# Mutating a minibinder against dihydroneopterin aldolase

The target is dihydroneopterin aldolase from Rhodospirillaceae.

Target sequence: MIGAAEMATNNTLLSKDWVLETRIKEELVSTYQVNIKNLMLEMSIGVHPYEKKQKQRVIINLEMSLEYPQSGFSDAIYRKVACYETLINEIKTIIAQGHIILVETFAEKIADLSLLDKRVLEVTVNVEKIDVFDDCDSVGATIKKIRRNKIKNS

Starting binder: MTQPERNAYIVLEFTRPIRDTLEQLAEHVRRGDTTSSKARFLRNRLIDLIEEFADALREIAAQ

Predicted starting complex, target first:
């Protein structure tokens, strides 16, 4: 009576081994992206003395990758979860406080604020000055920051 | 997913961001920093999270 018992045992052992290995290898990491696209603000920014005397237009683009909520998305709960409203308001407060010298440090401040939300795994901030030169559309910088300790299958 | 299971996940989704934001804000406050960009952001975010959590709890209670 070896065949039936061994087939069941082999089938069970093969199934258990495969399922365990599949669970380890096929654990999914889900993320979603939140964007701020083409936020245009007037601000005092730049290294040149004449830039301290007048405001210029700046376009900000931000992309955040966040951990996927376990509950799924809901109109009542996650409509305001995206931190971009709070972030945009703080950006406006920052520029109201005075002159900013470097686009790079401004973009870095925005990235650092975004990462205060521990659900944010990765943020990309682009800041472009659009009033500087007649012969190009803009000049600016992009800062990308990635939270290394949060990217793992668990 | 049943509605009670979904409600439980909703509640849990607020626990971590609220705790994380509160702990970070408390560290700034402990150092005497209530006015920096980071401190203002954390305060306003915590307020928003608490208000959203309260709304979620009211909706669950109305079920």
């Amino acid at each position: 009576m070896i065949g039936a018992a061994e087939m069941a045992t082999n089938n069970t052992l093969l199934s258990k081994d495969w399922v365990l290995e599949t669970r380890i290898k096929e654990e999914l990491v889900s993320t979603y992206q939140v964007n701020i696209k083409n936020l245009m603000l007037e601000m005092s920014i730049g290294v040149h003395p004449y830039e301290k005397k007048q405001k210029q237009r700046v376009i900000i683009n931000l992309e955040m990758s966040l951990e996927y909520p376990q509950s799924g998305f809901s109109d009542a709960i996650y409509r305001k979860v995206a931190c971009y409203e709070t972030l945009i308001n703080e950006i406006k407060t920052i520029i109201a406080q005075g002159h900013i010298i470097l686009v790079e440090t401004f973009a870095e401040k925005i990235a650092d604020l975004s990462l205060l939300d521990k659900r944010v795994l990765e943020v990309t901030v682009n800041v472009e000055k659009i009033d500087v030169f007649d012969d190009c559309d803009s000049v600016g910088a992009t800062i990308k920051k990635i939270r290394r300790n949060k990217i793992k299958n668990s | 997913m049943t509605q009670p299971e979904r409600n439980a996940y909703i509640v849990l989704e607020f626990t971590r961001p609220i705790r994380d934001t509160l702990e970070q804000l408390a560290e700034h406050v402990r150092r005497g920093d209530t006015t920096s960009s980071k401190a203002r952001f954390l305060r306003n975010r915590l307020i928003d999270l608490i208000e959203e959590f309260a709304d979620a709890l009211r909706e669950i209670a109305a079920q």

All structures and effects described here are computed predictions, not experimental measurements.

## Helix 2 and the target's helical surface

The first design changes binder Lys38 to Phe and Asn44 to Gln, both in helix 2. Lys38 rests against target Leu116, while Asn44 grazes target Thr86. The design ranks far worse than the starting binder, which remains the parent. No reliable bound arrangement emerges, so contacts cannot explain the loss.

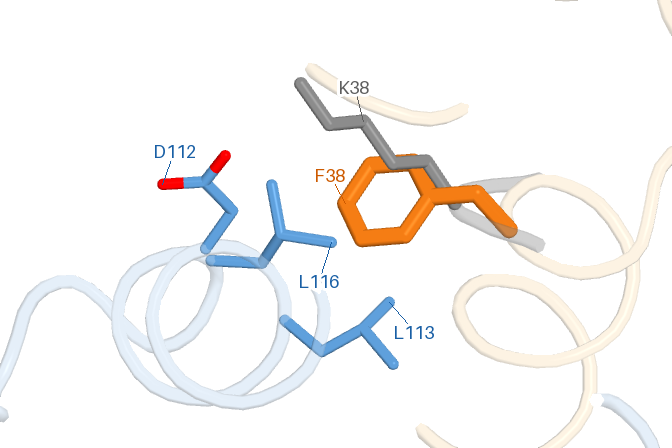
Lys38 to Phe, overlaid on the parent's pose near Asp112, Leu113 and Leu116, with the old side chain gray, the new one orange and target residues blue. These views use one predicted model apiece and draw its polar contacts as dashes; the text goes by what most predictions agree on, which may be fewer bonds.

Further along helix 2, Arg45 to Phe is paired with Glu52 to Asp. Arg45 forms a salt bridge with target Asp117 but lies near target Arg119; Glu52 brushes target Ile77. The result is a large predicted gain, and this design becomes the parent. Phe45 packs against the target's Cys83, Thr86 and Asp117, binder Phe41 also reaches Cys83, and Asp52 skims target Lys80. Added packing and relief of charge repulsion may outweigh the lost salt bridge, though neither mutation is tested alone.

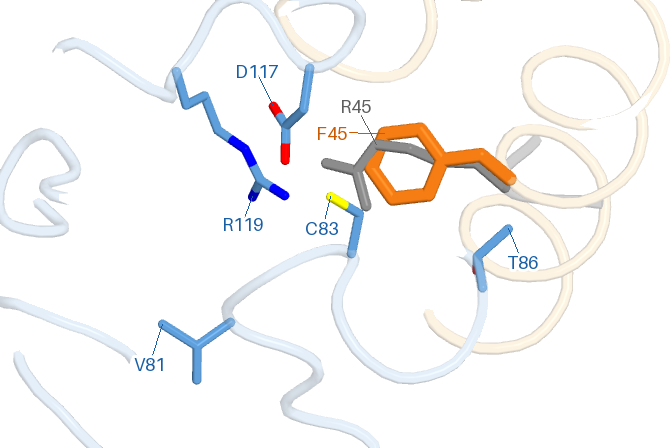
Arg45 to Phe, with target Cys83, Thr86, Asp117 and Arg119.

Ser37 to Thr and Leu42 to Ile alter helix 2 residues that lie against target Ile94 and Leu116, respectively. This design scores below the parent. Both contacts persist and Thr37 adds target Leu113, but binder Arg40 loses packing with target Glu90 and Thr93, and binder Phe41 with Cys83. Both new side chains branch near the backbone, which may disturb how the helix sits.

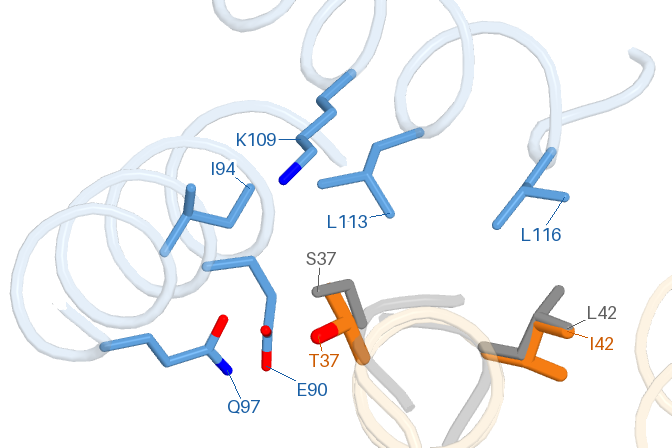
Ser37 to Thr and Leu42 to Ile, with target Ile94, Leu113 and Leu116.

The next design combines Gln24 to Ile, Phe41 to Tyr and Ala56 to Gly. Gln24, in helix 1, hydrogen-bonds to the target's Leu116 backbone. Phe41 nestles among target Cys83, Thr86, Leu87, Glu90, Leu113 and Leu116, while Ala56 has no stable partner. The combination is predicted to impair binding. Ile24 cannot make the hydrogen bond, Tyr41 loses Cys83, and Gly56 only grazes target Ile77. The missing bond, a hydroxyl in a largely nonpolar patch, or glycine's tendency to loosen helices could each contribute.

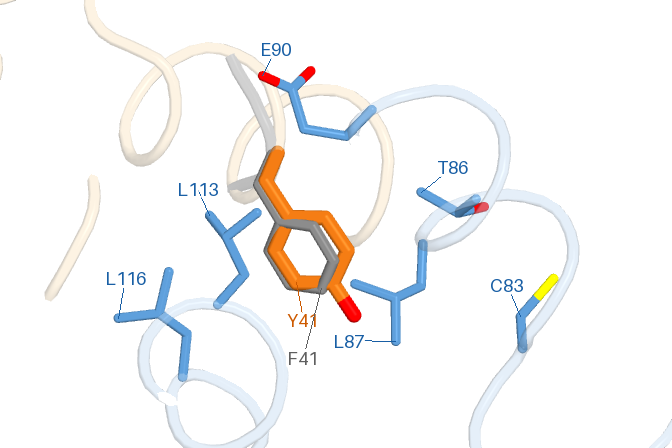
Phe41 to Tyr, with target Cys83, Leu87, Leu113 and Leu116.

## The target loop from Pro69 to Lys80

Glu13 to Asp in helix 1 comes with Asp52 to Gln and Ala56 to Tyr. Glu13 lies along target Pro69, Gln70 and Ser71, hydrogen-bonding to the latter two; Asp52 skims target Lys80, and Ala56 is free. The design ranks better, and all three mutations pass into the parent. Asp13 keeps the hydrogen bonds, Gln52 packs against Lys80 and bonds to its backbone, and Tyr56 finds no lasting contact. Binder Arg16 and Ser37 gain hydrogen bonds to target Gln70 and Glu90, respectively, while binder Asp48 loses its bond to Thr86. A shorter side chain at 13 and a longer one at 52 may fit this loop better.

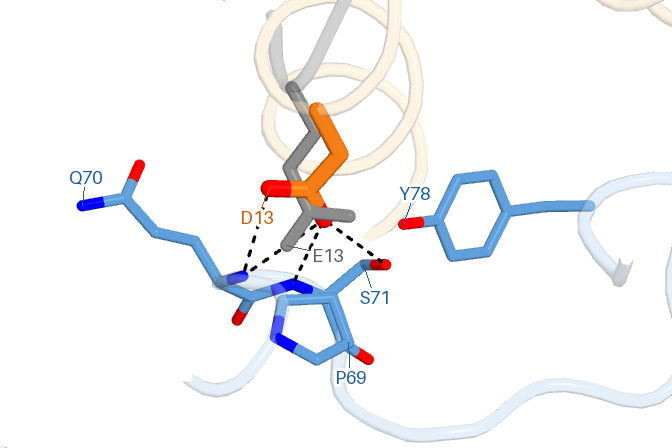
Glu13 to Asp, with target Pro69, Gln70, Ser71 and Tyr78.

Next come Asp13 to Trp, Phe41 to Trp and Tyr56 to Phe. Asp13 holds the target loop, Phe41 fills the leucine-rich patch, and Tyr56 lacks a partner. A large predicted loss follows, with no dependable placement of the binder. Tryptophan may be too bulky at either contact site.

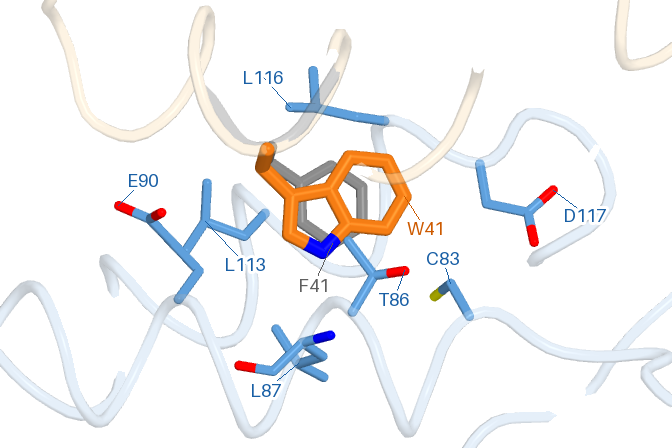
Phe41 to Trp, overlaid on the parent's pose near target Leu87, Leu113 and Leu116.

Asp13 to Gln and Arg40 to Tyr replace the loop-binding aspartate and a helix 2 arginine that forms a salt bridge with target Glu90. The pair scores far below the parent. The binder shifts, Gln13 meets target Tyr78 instead of Gln70 and Ser71, and Tyr40 hardly reaches Glu90. Losing polar anchors on both helices is a plausible cause.

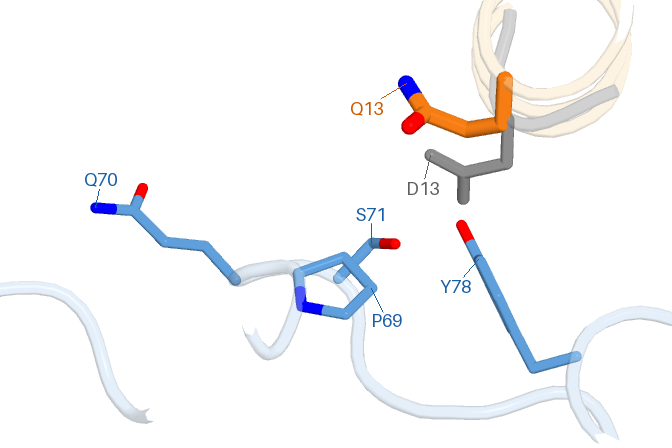
Asp13 to Gln, with target Pro69, Gln70, Ser71 and Tyr78.

Within helix 1, one design changes Ile10 to Met, Phe14 to Trp and Gln24 to Arg. Ile10 touches target Ser71, Phe14 touches Tyr78, and Gln24 engages the target's Leu116 backbone and Lys118. These mutations are predicted to weaken binding greatly. Met10 and Trp14 keep the same partners, but Arg24 gives up the backbone hydrogen bond and sits near target Lys118 and Arg147. Repulsion among positive charges is a likely contributor.

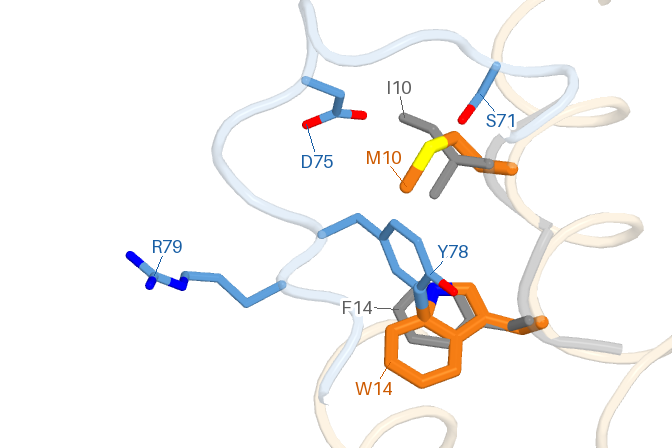
Ile10 to Met and Phe14 to Trp, with target Ser71 and Tyr78.

Arg16 to Lys in helix 1 accompanies Asp55 to Ala in helix 2. Arg16 hydrogen-bonds to target Gln70, and Asp55 brushes target Arg79. The ranking is essentially unchanged, and the parent stays. Neither new residue holds a contact, suggesting that the old interactions contribute little.

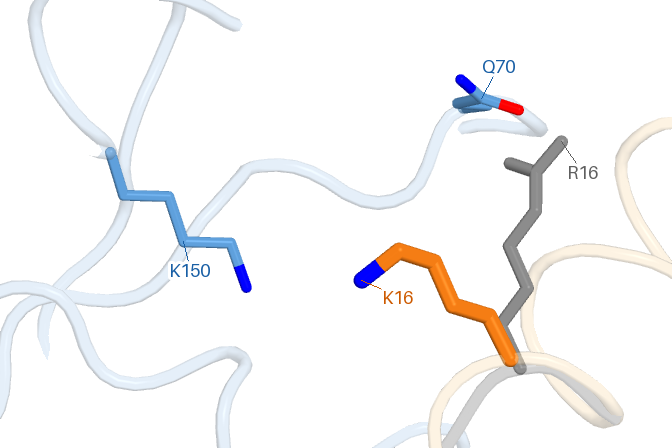
Arg16 to Lys, with target Gln70 and Lys150.

## The patch around target Cys83 and Leu116

Asp13 to Ile, Lys38 to Glu and Phe45 to Ile span both helices. Asp13 bonds to the target loop, Lys38 leans on target Leu116, and Phe45 covers target Cys83 and Asp117. The design ranks far worse. Glu38 gains a salt bridge with target Lys109, but the binder moves, Ile13 retains only target Pro69, and Ile45 only Cys83. The new charge pair apparently cannot make up for the lost hydrogen bonds and packing.

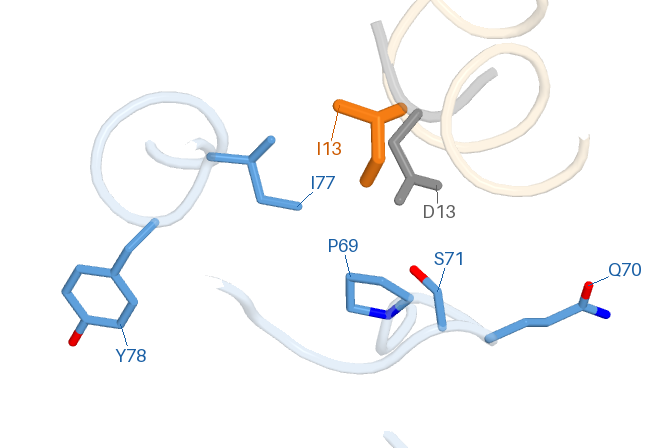
Asp13 to Ile, with target Pro69, Gln70 and Ser71.

Arg19 to Thr changes a helix 1 residue with no stable partner, and Phe41 to Lys changes the ring in the leucine-rich patch. Together they bring a large predicted loss. Thr19 remains unengaged, the binder shifts, and Lys41 loses target Cys83, Glu90 and Leu113. A flexible, charged chain is probably a poor substitute for a broad hydrophobic ring here.

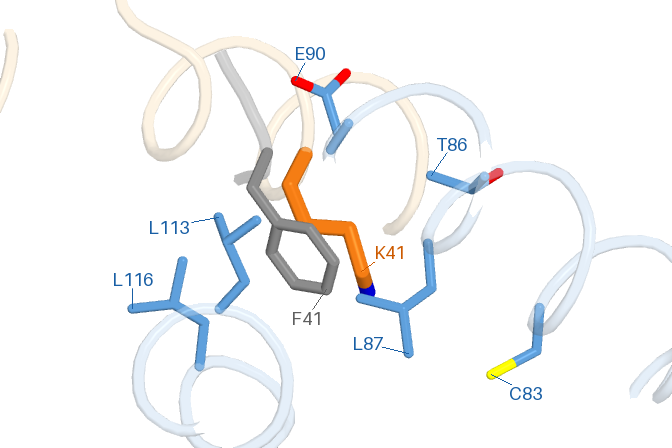
Phe41 to Lys, with target Cys83, Leu87, Glu90 and Leu113.

Another design pairs Asp13 to Glu, at the loop contact, with Phe41 to Asn, in the same patch. It scores far below the parent and yields no trustworthy complex. Since earlier parents accommodate Glu13, suspicion falls on the small, polar Asn41, although its effect is not isolated.

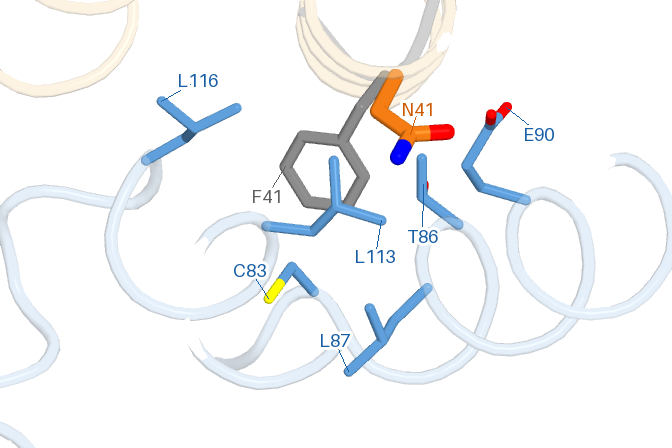
Phe41 to Asn, overlaid on the parent's pose near target Leu87, Leu113 and Leu116.

## Contacts along both binder helices

In helix 2, Asp48 to Lys joins Tyr56 to Ala. Asp48 lightly touches target Thr86, and Tyr56 has no regular partner. The design scores about level with the parent and is not carried forward. Lys48 forms a salt bridge with target Glu85, and Ala56 grazes target Ile77. The salt bridge may only just repay the cost of displacing water from its charges.

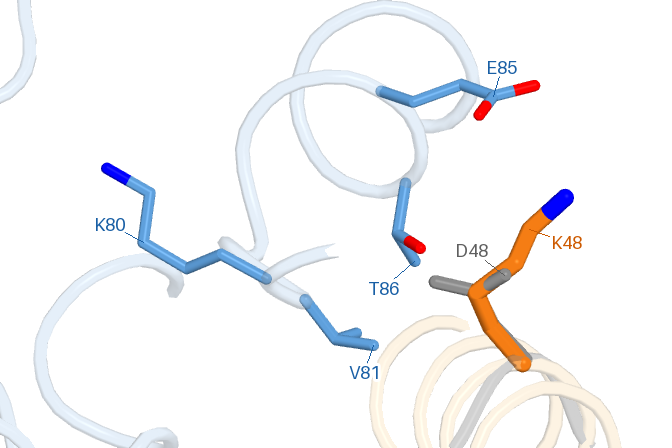
Asp48 to Lys, with target Glu85 and Thr86.

Phe14 to Leu, Arg16 to Met and Asn44 to His affect, in turn, packing with target Tyr78, a hydrogen bond to Gln70 and a glancing contact with Thr86. Predicted binding hardly changes, so the parent is retained. Leu14 and Met16 disengage, His44 stays marginal, and binder Asp48 regains its bond to Thr86. The lost contacts seem dispensable, or that bond offsets them.

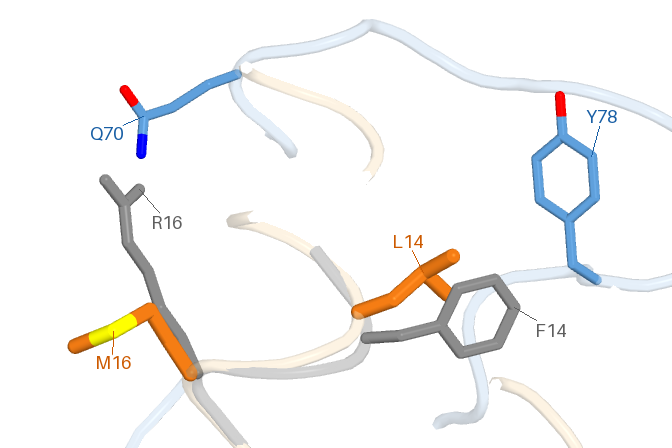
Phe14 to Leu and Arg16 to Met, with target Gln70 and Tyr78.

Asp13 to Gln now appears with Arg40 to Leu, replacing the residues that bond to the target's Gln70–Ser71 segment and Glu90. This is predicted to impair binding severely. Gln13 again turns to target Tyr78, and Leu40 scarcely meets Glu90. The same polar anchors disappear as in the Tyr40 design, so their separate importance remains unknown.

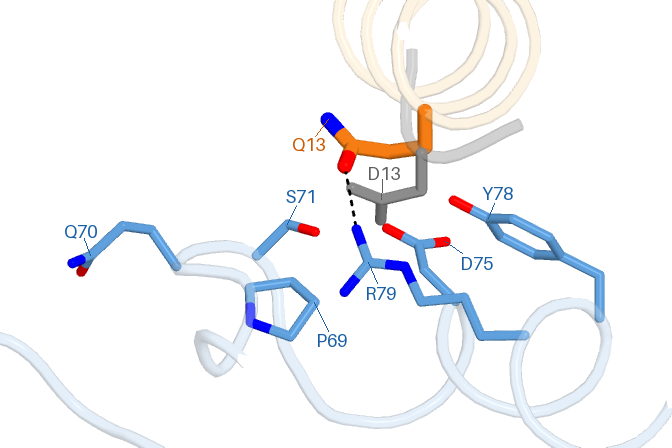
Asp13 to Gln, with target Gln70, Ser71 and Tyr78.

Arg16 to Lys is next combined with Gln52 to Asn. The original residues hydrogen-bond to target Gln70 and the Lys80 backbone, respectively. The design ranks alongside the parent, which is kept. Lys16 has no steady partner, Asn52 only skims the loop around Lys80, and binder Asp48 bonds to target Thr86 again. The bonds from positions 48 and 52 may substitute for one another.

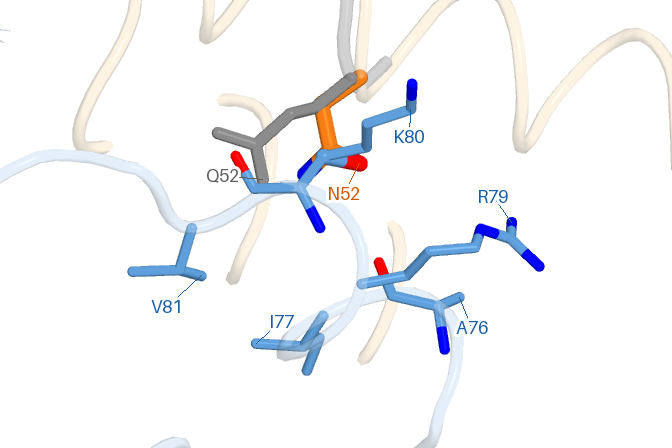
Gln52 to Asn, with target Ile77, Arg79, Lys80 and Val81.

Gln24 to Tyr, Leu42 to Val and Asp55 to Met are made together. Gln24 bonds to the target's Leu116 backbone, Leu42 packs against that same residue, and Asp55 brushes target Arg79. The predicted loss is large. With no reliable complex to inspect, the cause is uncertain, but disturbing both contacts with Leu116 is one possibility.

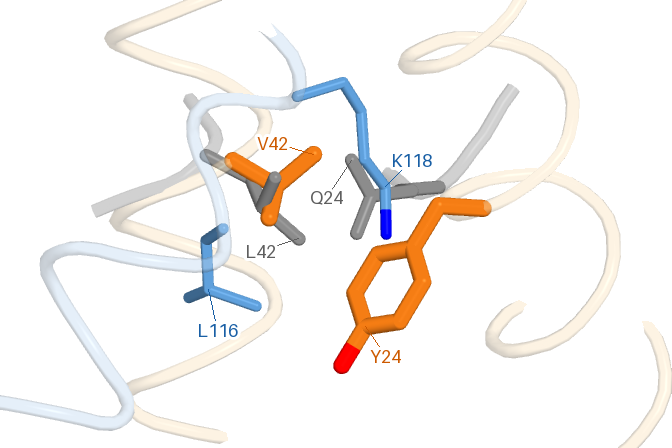
Gln24 to Tyr and Leu42 to Val, with target Leu116 and Lys118.

Arg6 to Gln and Arg16 to His in helix 1 accompany Phe45 to Asn. Arg6 grazes target Ser71 and Ser74, Arg16 bonds to target Gln70, and Phe45 covers target Cys83 and Asp117. The design ranks worse than the parent. Gln6 bonds to the Ser71 backbone and Asn45 to target Thr86, but His16 is unengaged, and neither position 41 nor 45 packs against Cys83. The new hydrogen bonds probably do not compensate for the lost packing.

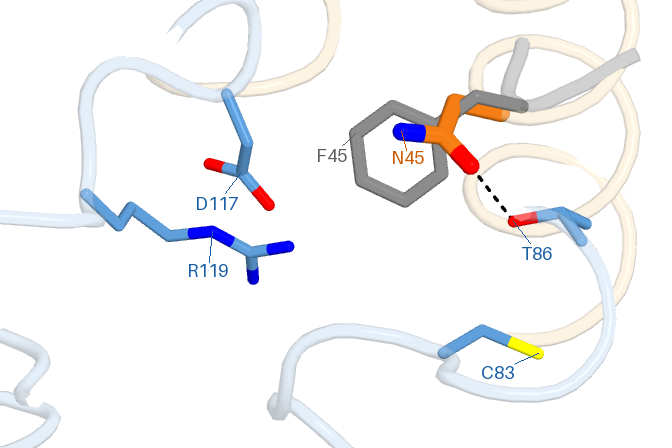
Phe45 to Asn, with target Cys83, Thr86, Asp117 and Arg119.

## The whole interface

The best design overall carries Glu13 to Asp, Arg45 to Phe, Glu52 to Gln and Ala56 to Tyr. It ranks far better than the starting binder, and its interface is predicted with confidence.

Final binder: MTQPERNAYIVLDFTRPIRDTLEQLAEHVRRGDTTSSKARFLRNFLIDLIEQFADYLREIAAQ

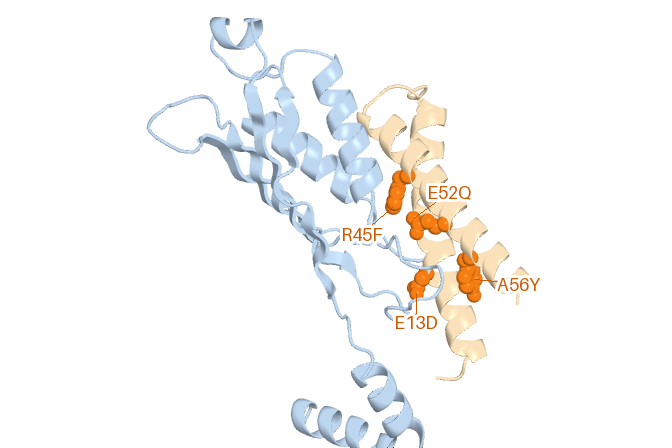
The final complex, with the target pale blue, the binder pale orange and side chains that differ from the start as orange spheres.

Because every design combines mutations, preferences at single positions are inferences. The predictions favor phenylalanine at binder positions 41 and 45, covering the target's leucine-rich patch and Cys83, with Lys38 and Leu42 against target Leu116. Around this core they favor polar anchors: a short hydrogen-bond acceptor, Asp13, for target Gln70 and Ser71; neutral Gln24 for the Leu116 backbone; and positive Arg40 opposite target Glu90. Binder positions 14, 16, 44, 48, 52, 55 and 56 appear more tolerant.

The predictions disfavor polar or larger replacements for Phe41, bulky or nonpolar residues at 13, side chains branched near the backbone at 42, and positive charge beside target Lys118 or Arg119. They also favor preserving the core packing and its anchors over trading them for a new salt bridge or hydrogen bond.